The starting design is a helical minibinder of 89 residues, modelled against a bacterial mRNA interferase. It lays its second and third helices across a largely hydrophobic surface of the target, with a small contribution from its fourth helix.

Target sequence: MERGEIWLVSLDPTAGHEQQGTRPVLIVTPAAFNRVTRLPVVVPVTSGGNFARTAGFAVSLDGAGIRTTGVVRCDQPRTIDMKARGGKRLERVPEAIMDDVLGRLATILT

Starting design: SKELDEALKKLKEAKEAIEKNPDDPKKIFEKLVEALIAAFKAIGNSDDWKIGLLAAWLQEAESEEEREKIREKAMKLVEEKIKEVEKLQ

Folding the sequences together gives this model.
């Protein structure tokens, strides 16, 4: 697991319904951290419908030249156990997208 | 619980590393990582992402000024997590 990778993972609780909320997530922690902890920090990718409400913290993937579409919700980072959730690697984002996401996360931490 | 006791122990060790070894970012990183694993195991809280990012950024920092800022923020968050764990015991 490396910073900049998009993984497909179930974020749903085990609420007894068979439909799982499988969502793309962006890994924002470096490989050394992910290897040691097995607990990457990820940011979910959601449909663009909420973009206007979160514009300060949403980074669009549309037009980035990758297959994953939507917005990276930088206001919703979380620590997950990727292996326990059965995550599958999809692709990587361009460096410019990753830099933008990291900049927004740094603003939240300050 | 045993998990909460271990989380509290590891969080206090991370606090001590920040206070007593500020010039050793590798040791601080190791102690923060141990604390995060223990806290996640004990309470499963995904809100520890801030401490995780700060631990990673401490390793990537290129100046003492950056490291000092990261240590200060990490200390505040570790202290807050200690209080959270103590309330659950």
């Amino acid at each position: 697991m490396e910073r900049g990778e998009i993984w497909l993972v179930s974020l749903d609780p085990t609420a007894g319904h068979e439909q799982q909320g499988t969502r793309p997530v962006l890994i924002v922690t470096p490989a050394a951290f992910n290897r040691v902890t097995r607990l990457p920090v990820v940011v979910p990718v959601t449909s663009g419908g909420n973009f206007a409400r979160t514009a300060g913290f949403a980074v669009s993937l549309d037009g980035a030249g990758i297959r994953t579409t939507g917005v990276v919700r930088c206001d919703q980072p979380r620590t997950i156990d990727m292996k326990a959730r059965g995550g599958k690697r999809l692709e990587r984002v361009p460096e410019a997208i990753m830099d933008d996401v990291l900049g927004r996360l740094a603003t939240i931490l300050t | 619980s045993k998990e909460l006791d271990e989380a509290l122990k590891k969080l206090k060790e991370a606090k001590e590393a920040i206070e007593k070894n500020p010039d050793d970012p590798k040791k601080i990183f190791e102690k923060l990582v141990e604390a995060l694993i223990a806290a996640f195991k004990a309470i499963g809280n995904s809100d520890d992402w801030k401490i995780g990012l700060l631990a990673a950024w401490l390793q990537e920092a290129e100046s003492e000024e950056e490291r000092e800022k990261i240590r200060e923020k990490a200390m505040k968050l570790v202290e807050e997590k200690i209080k959270e764990v103590e309330k659950l015991q």

On binder helix 2, Phe29, Val33 and Leu36 gather around the target's Phe33, while Ile37 and Phe40 reach the target's Thr37, Leu39 and Thr79. On helix 3, Trp49 lies against the target's Val41, Pro77, Arg78, Ile108 and Leu109, and makes a backbone hydrogen bond to its Thr79. Binder Lys50, Leu53, Leu54 and Trp57 also meet target Leu109. Binder Ala56 rests on target Pro30 and Phe33, and binder Glu60 forms a salt bridge with target Arg3.

Every structure and outcome here is a computer model's prediction, not a laboratory measurement. Each mutant is made from and compared with the reference, the best design so far, and its substitutions are kept only if it improves on that design.

Asp48Gln makes the binder less likely to bind, by the model. The substitution removes a negative charge from helix 3, but both side chains only graze target Thr79. Binder Asn45 gains a hydrogen bond to the backbone of that threonine, and binder Val33 loses touch with target Val36. These small shifts do not clearly explain the decline.

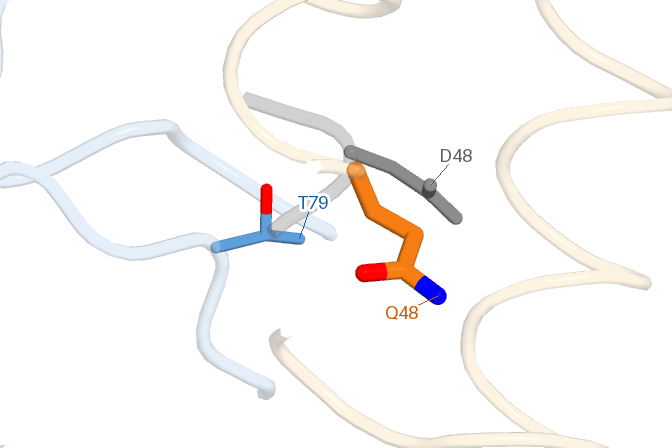
Asp48Gln beside target Thr79, with the old side chain in gray, the new one in orange and target residues in blue. Dashes in these pictures mark polar contacts in a single prediction; only those that persist from model to model count as bonds in the text.

Leu54Lys with Glu60His leaves binding far less likely, and the model cannot place the binder with confidence. In the reference, Leu54 lies against target Leu109 and Glu60 pairs with target Arg3. The mutant puts a charge at a hydrophobic contact and removes the acid from the salt bridge. Either could be costly, and their effects cannot be separated here.

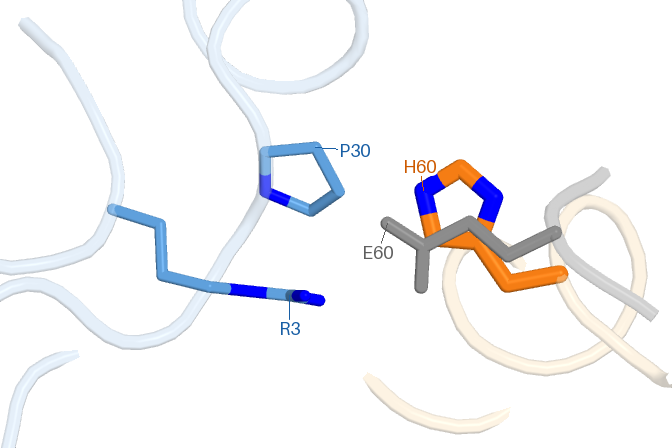
Glu60His with target Arg3 and Pro30.

With Ile37Leu, the predicted chance of binding falls. Leucine keeps the contact with target Thr37 and adds one with target Leu39, while binder Val33 again slips off target Val36. The extra contact evidently does not pay for the change. Isoleucine branches right next to the backbone and leucine one carbon further out, so shape may matter more here than hydrophobicity alone.

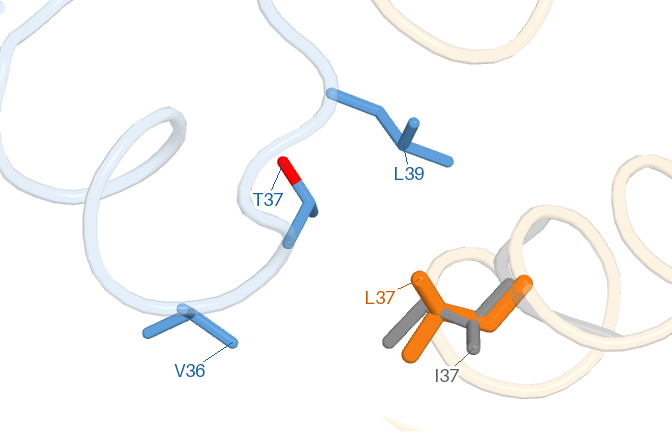
Ile37Leu with target Val36, Thr37 and Leu39.

The model rates Leu36Glu much less likely to bind. The original leucine helps enclose the ring of target Phe33, whereas glutamate makes only glancing contact with that ring and with target Thr79. The likely cost is twofold: hydrophobic packing is lost, and a carboxylate sits where it is hard to keep hydrated.

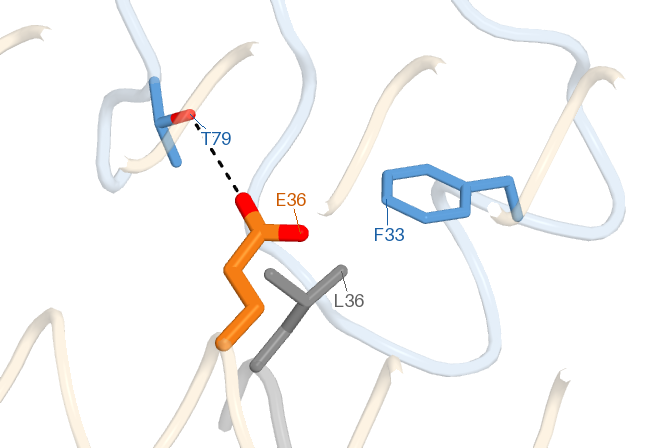
Leu36Glu with target Phe33 and Thr79.

Gly52Val and Trp57Val together make binding far less likely by the model, which finds no reliable placement for the mutant. In the reference, Gly52 just brushes target Phe33, and Trp57 spreads over target Leu105, Ala106 and Leu109. One substitution adds bulk where there was no side chain, and the other removes a broad aromatic surface. This mutant alone cannot show which matters more.

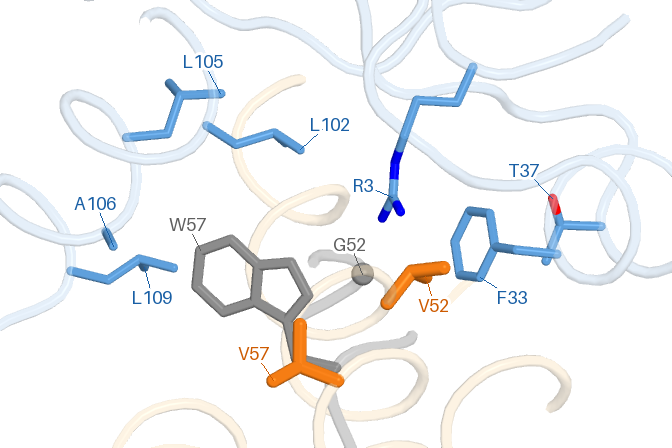
Trp57Val and Gly52Val, laid onto the earlier design's pose, with target residues including Phe33, Leu105, Ala106 and Leu109.

For Glu60Arg, the modelled likelihood of binding drops sharply. The salt bridge to target Arg3 gives way to two positive side chains close together, and the contact between binder Val33 and target Val36 also goes. Turning an attraction into a repulsion is the most plausible cause, which suggests that this polar pair matters even in a mostly hydrophobic interface.

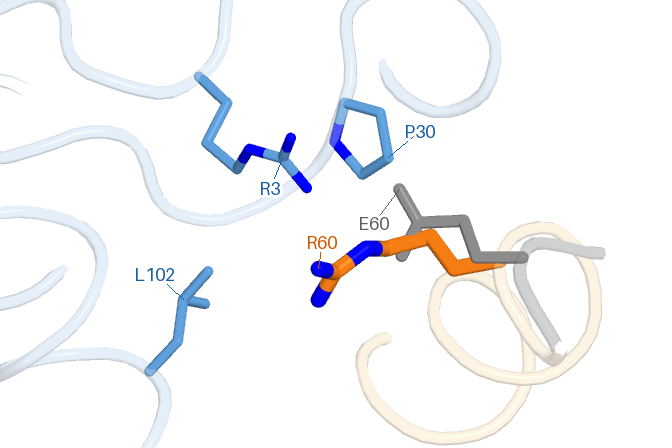
Glu60Arg with target Arg3, Pro30 and Leu102.

A mutant carrying Asp48Asn and Lys73Pro is predicted to be less likely to bind. Asparagine, like the aspartate it replaces, hardly reaches target Thr79. On helix 4, Lys73 lies against target Thr110, but proline gives up that contact and only skims target Leu109. Proline also lacks the backbone NH that a helix needs for hydrogen bonding. It is a reasonable suspect, though the earlier glutamine result means that losing Asp48 may contribute too.

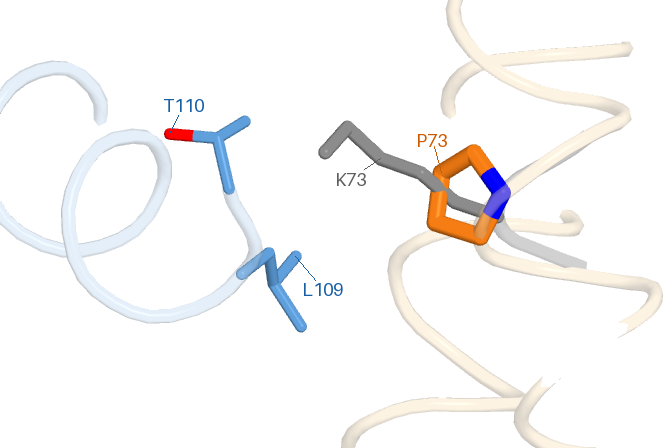
Lys73Pro with target Leu109 and Thr110.

Leu54Glu, too, is less likely to bind according to the model. Leucine's packing against target Leu109 dwindles to a faint touch with glutamate. Binder Trp49 also loses target Ile108, and binder Val33 loses target Val36. A charged side chain is probably a poor partner for Leu109, a reading that also fits the earlier double mutant with lysine here.

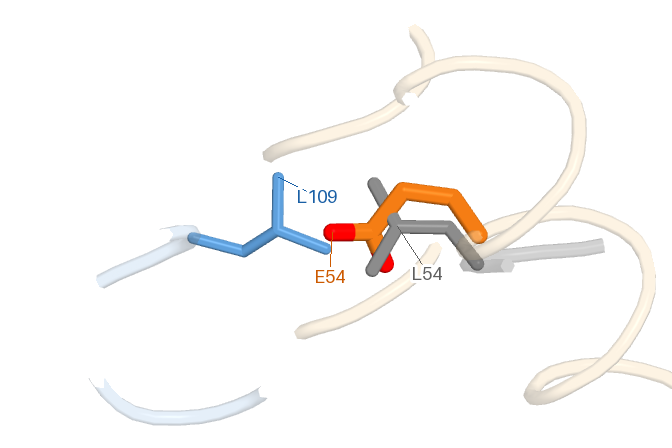
Leu54Glu beside target Leu109.

Combining Val33Arg with Leu36Met gives a design that the model finds much less likely to bind and cannot dock convincingly. In the reference, binder Val33 fits against target Phe33, Val36 and Thr37, and Leu36 shares the same phenylalanine. A long, charged arginine in this snug site seems more disruptive than a methionine in place of leucine, but neither substitution is tested alone.

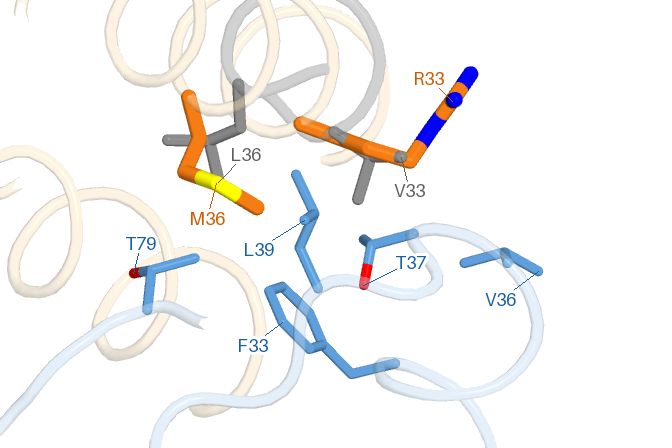
Leu36Met and Val33Arg with target Phe33, Val36, Thr37, Leu39 and Thr79.

Lys50Gly plus Glu60Asp lowers the predicted likelihood of binding. Glycine removes the lysine chain that lies along target Leu109, and it tends to loosen a helix. Aspartate keeps the negative charge but is one carbon shorter than glutamate, and the salt bridge with target Arg3 fades to a marginal contact. The right charge apparently needs enough reach, although either substitution could account for the outcome.

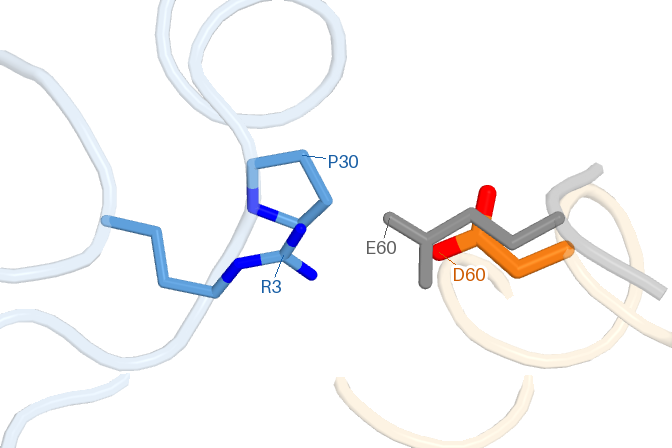
Glu60Asp with target Arg3 and Pro30.

Binding is also less likely, by the model, with Lys50Tyr. Despite its size, tyrosine scarcely meets target Leu109, and the contacts of binder Trp49 with target Ile108 and binder Val33 with target Val36 disappear. The flexible hydrocarbon stretch of lysine seems to follow this surface in a way that neither a rigid ring nor glycine can.

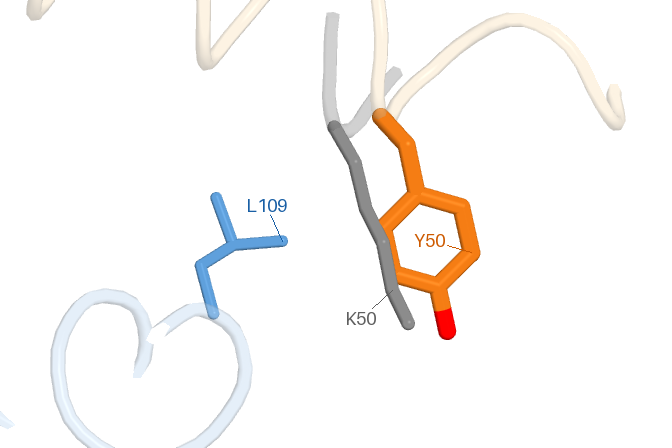
Lys50Tyr beside target Leu109.

Phe29Tyr with Trp57Phe is more likely to bind, by the model, and becomes the reference. Tyr29 keeps the aromatic contact with target Phe33 while adding a hydroxyl. The smaller ring of Phe57 still covers target Ala106 and Leu109 but no longer packs against Leu105. The contacts do not explain the gain, and neither substitution can take sole credit. Binder Val33 loses target Val36 here as well, so that loss is a weak explanation for the earlier declines.

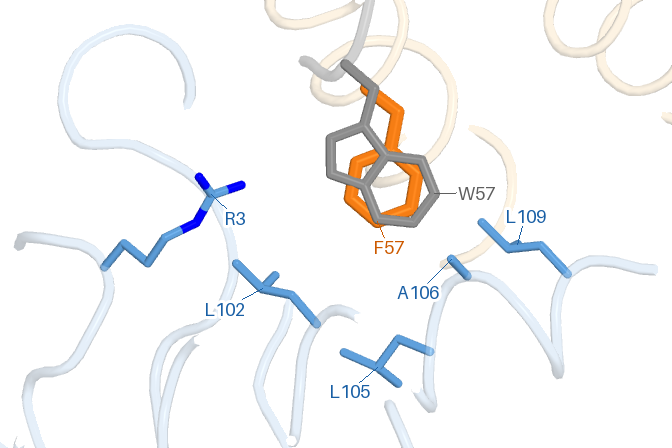
Trp57Phe with target Arg3, Leu102, Leu105, Ala106 and Leu109.

Ala56Gly, made on this new reference, is far less likely to bind in the model's view. Alanine's methyl group rests on target Pro30, and glycine leaves almost nothing to touch it. The large penalty for so small a deletion probably reflects both a gap at the interface and a more flexible helix 3.

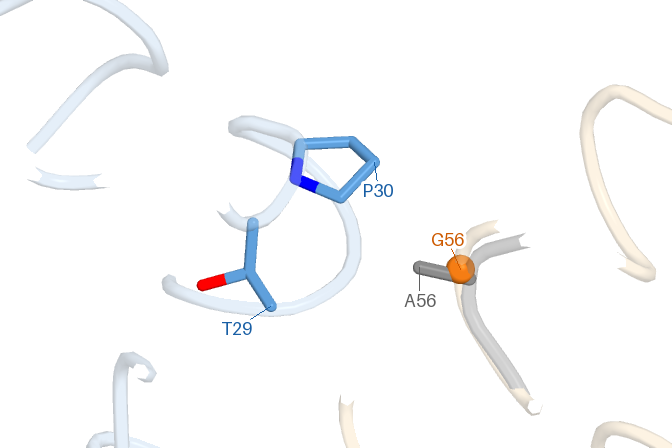
Ala56Gly with target Thr29 and Pro30.

On its own, Gly52Val sharply reduces the predicted chance of binding, and no dependable pose emerges. Gly52 lies just within reach of target Thr29 and Phe33. Its sparse contacts may mean that the helix passes too close to the target to leave room for a branched side chain. This substitution could be enough to explain the earlier result with Gly52Val and Trp57Val, so the effect of valine at 57 remains unknown.

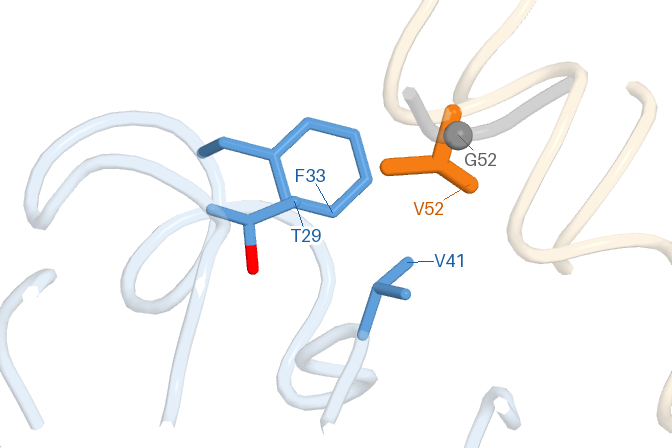
Gly52Val, laid onto the earlier design's pose, with target Thr29, Phe33 and Val41.

Phe57Glu comes out much less likely to bind in the model. The ring's packing on target Ala106 and Leu109 shrinks to a slight touch on Leu109, and the whole binder shifts. Binder Tyr29 and Val33 both come off target Phe33, and binder Trp49 comes off target Leu109. A hydrophobic ring at 57, whether tryptophan or phenylalanine, appears to help hold both helices in position.

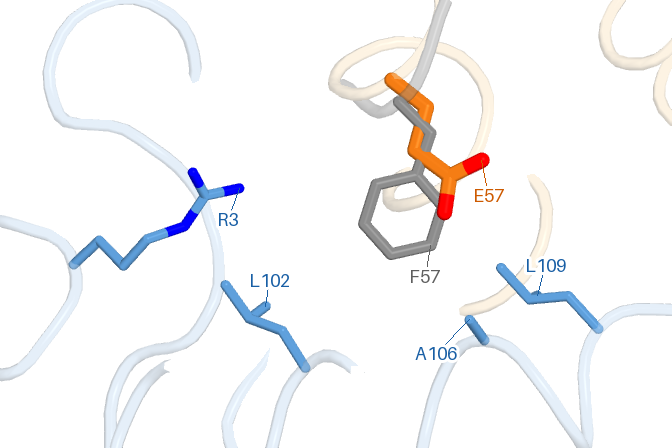
Phe57Glu with target Arg3, Leu102, Ala106 and Leu109.

Ala56Val raises the modelled likelihood of binding, and the mutant takes over as the reference with Tyr29 and Phe57 retained. In the preceding reference, alanine packs only against target Pro30, while valine reaches both Pro30 and Phe33. The order of glycine, alanine and valine, from least to most favorable, suggests a small hydrophobic space that rewards being filled.

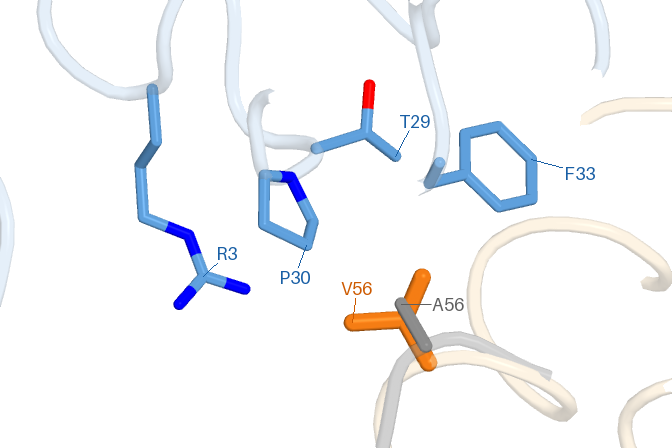
Ala56Val with target Arg3, Thr29, Pro30 and Phe33.

Tyr29Phe together with Phe40Met is less likely to bind than this reference, by the model. The contact partners stay the same: position 29 meets target Phe33, and position 40 meets target Leu39 and Thr79. The hydroxyl of Tyr29 may be useful, or a flat, rigid ring at 40 may fit better than flexible methionine, but the contacts do not decide between them.

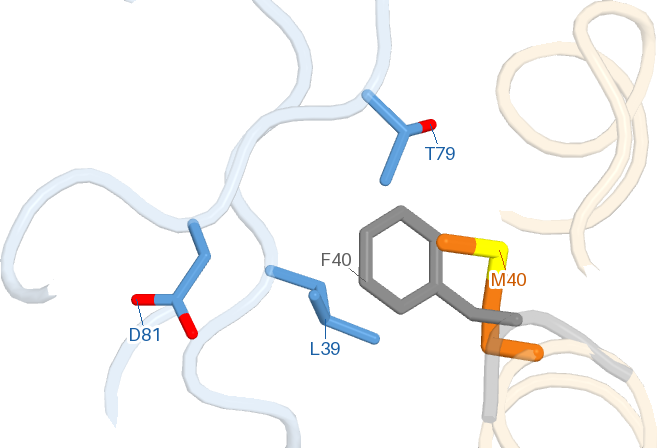
Phe40Met with target Leu39, Thr79 and Asp81.

Ile37Val is about as likely to bind as the reference, by the model, so Ile37 stays. Valine is one carbon smaller and still packs against target Thr37. It shares isoleucine's branch next to the backbone, which leucine lacks, supporting the idea that this site responds to shape more than size.

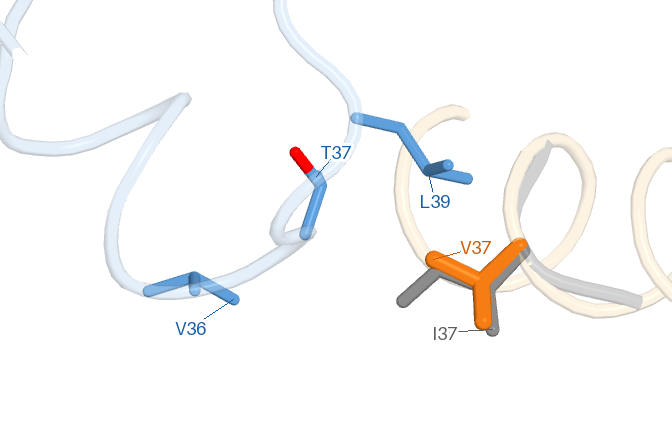
Ile37Val with target Val36, Thr37 and Leu39.

The best design overall carries Phe29Tyr, Ala56Val and Trp57Phe. The model considers it far more likely to bind than the starting design and is confident in its interface, where binder Phe57 packs against target Leu105 as well as Ala106 and Leu109.

Final design: SKELDEALKKLKEAKEAIEKNPDDPKKIYEKLVEALIAAFKAIGNSDDWKIGLLAVFLQEAESEEEREKIREKAMKLVEEKIKEVEKLQ

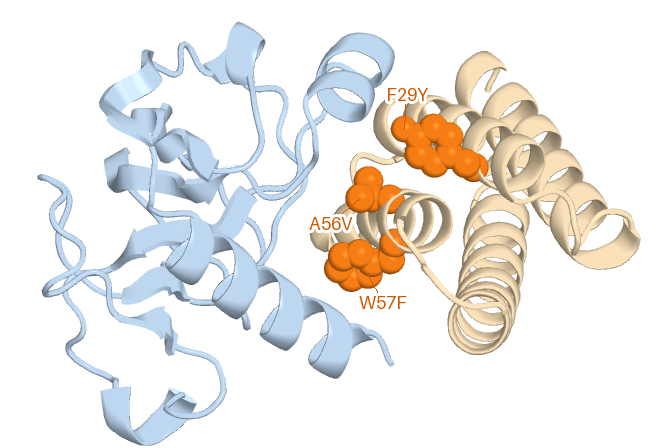
The whole final complex, with the target in pale blue, the binder in pale orange and side chains that differ from the start as orange spheres.

Against this target, the predictions favor closely fitted hydrophobic side chains on two neighboring patches. Around target Pro30, Phe33 and Thr37, the binder does best with an aromatic residue at 29, valine at 33 and 56, leucine at 36, and isoleucine or valine at 37, with glycine kept at 52. Around target Leu105, Ala106 and Leu109, the favored set is an aromatic ring at 57, leucine at 54 and lysine at 50. Binder Trp49 and Leu53 are central to the modelled interface but are never varied, and Phe40 and Lys73 are changed only alongside other residues.

Among polar positions, the predictions favor glutamate at 60, which has both the charge and the length to pair with target Arg3, and aspartate at 48, for reasons the contacts leave unclear. They disfavor acidic residues at 36, 54 and 57, a positive charge facing Arg3, valine at 52 and the loss of the side chain at 56. Arginine at 33 and proline at 73 are also best avoided, though that evidence comes only from double mutants.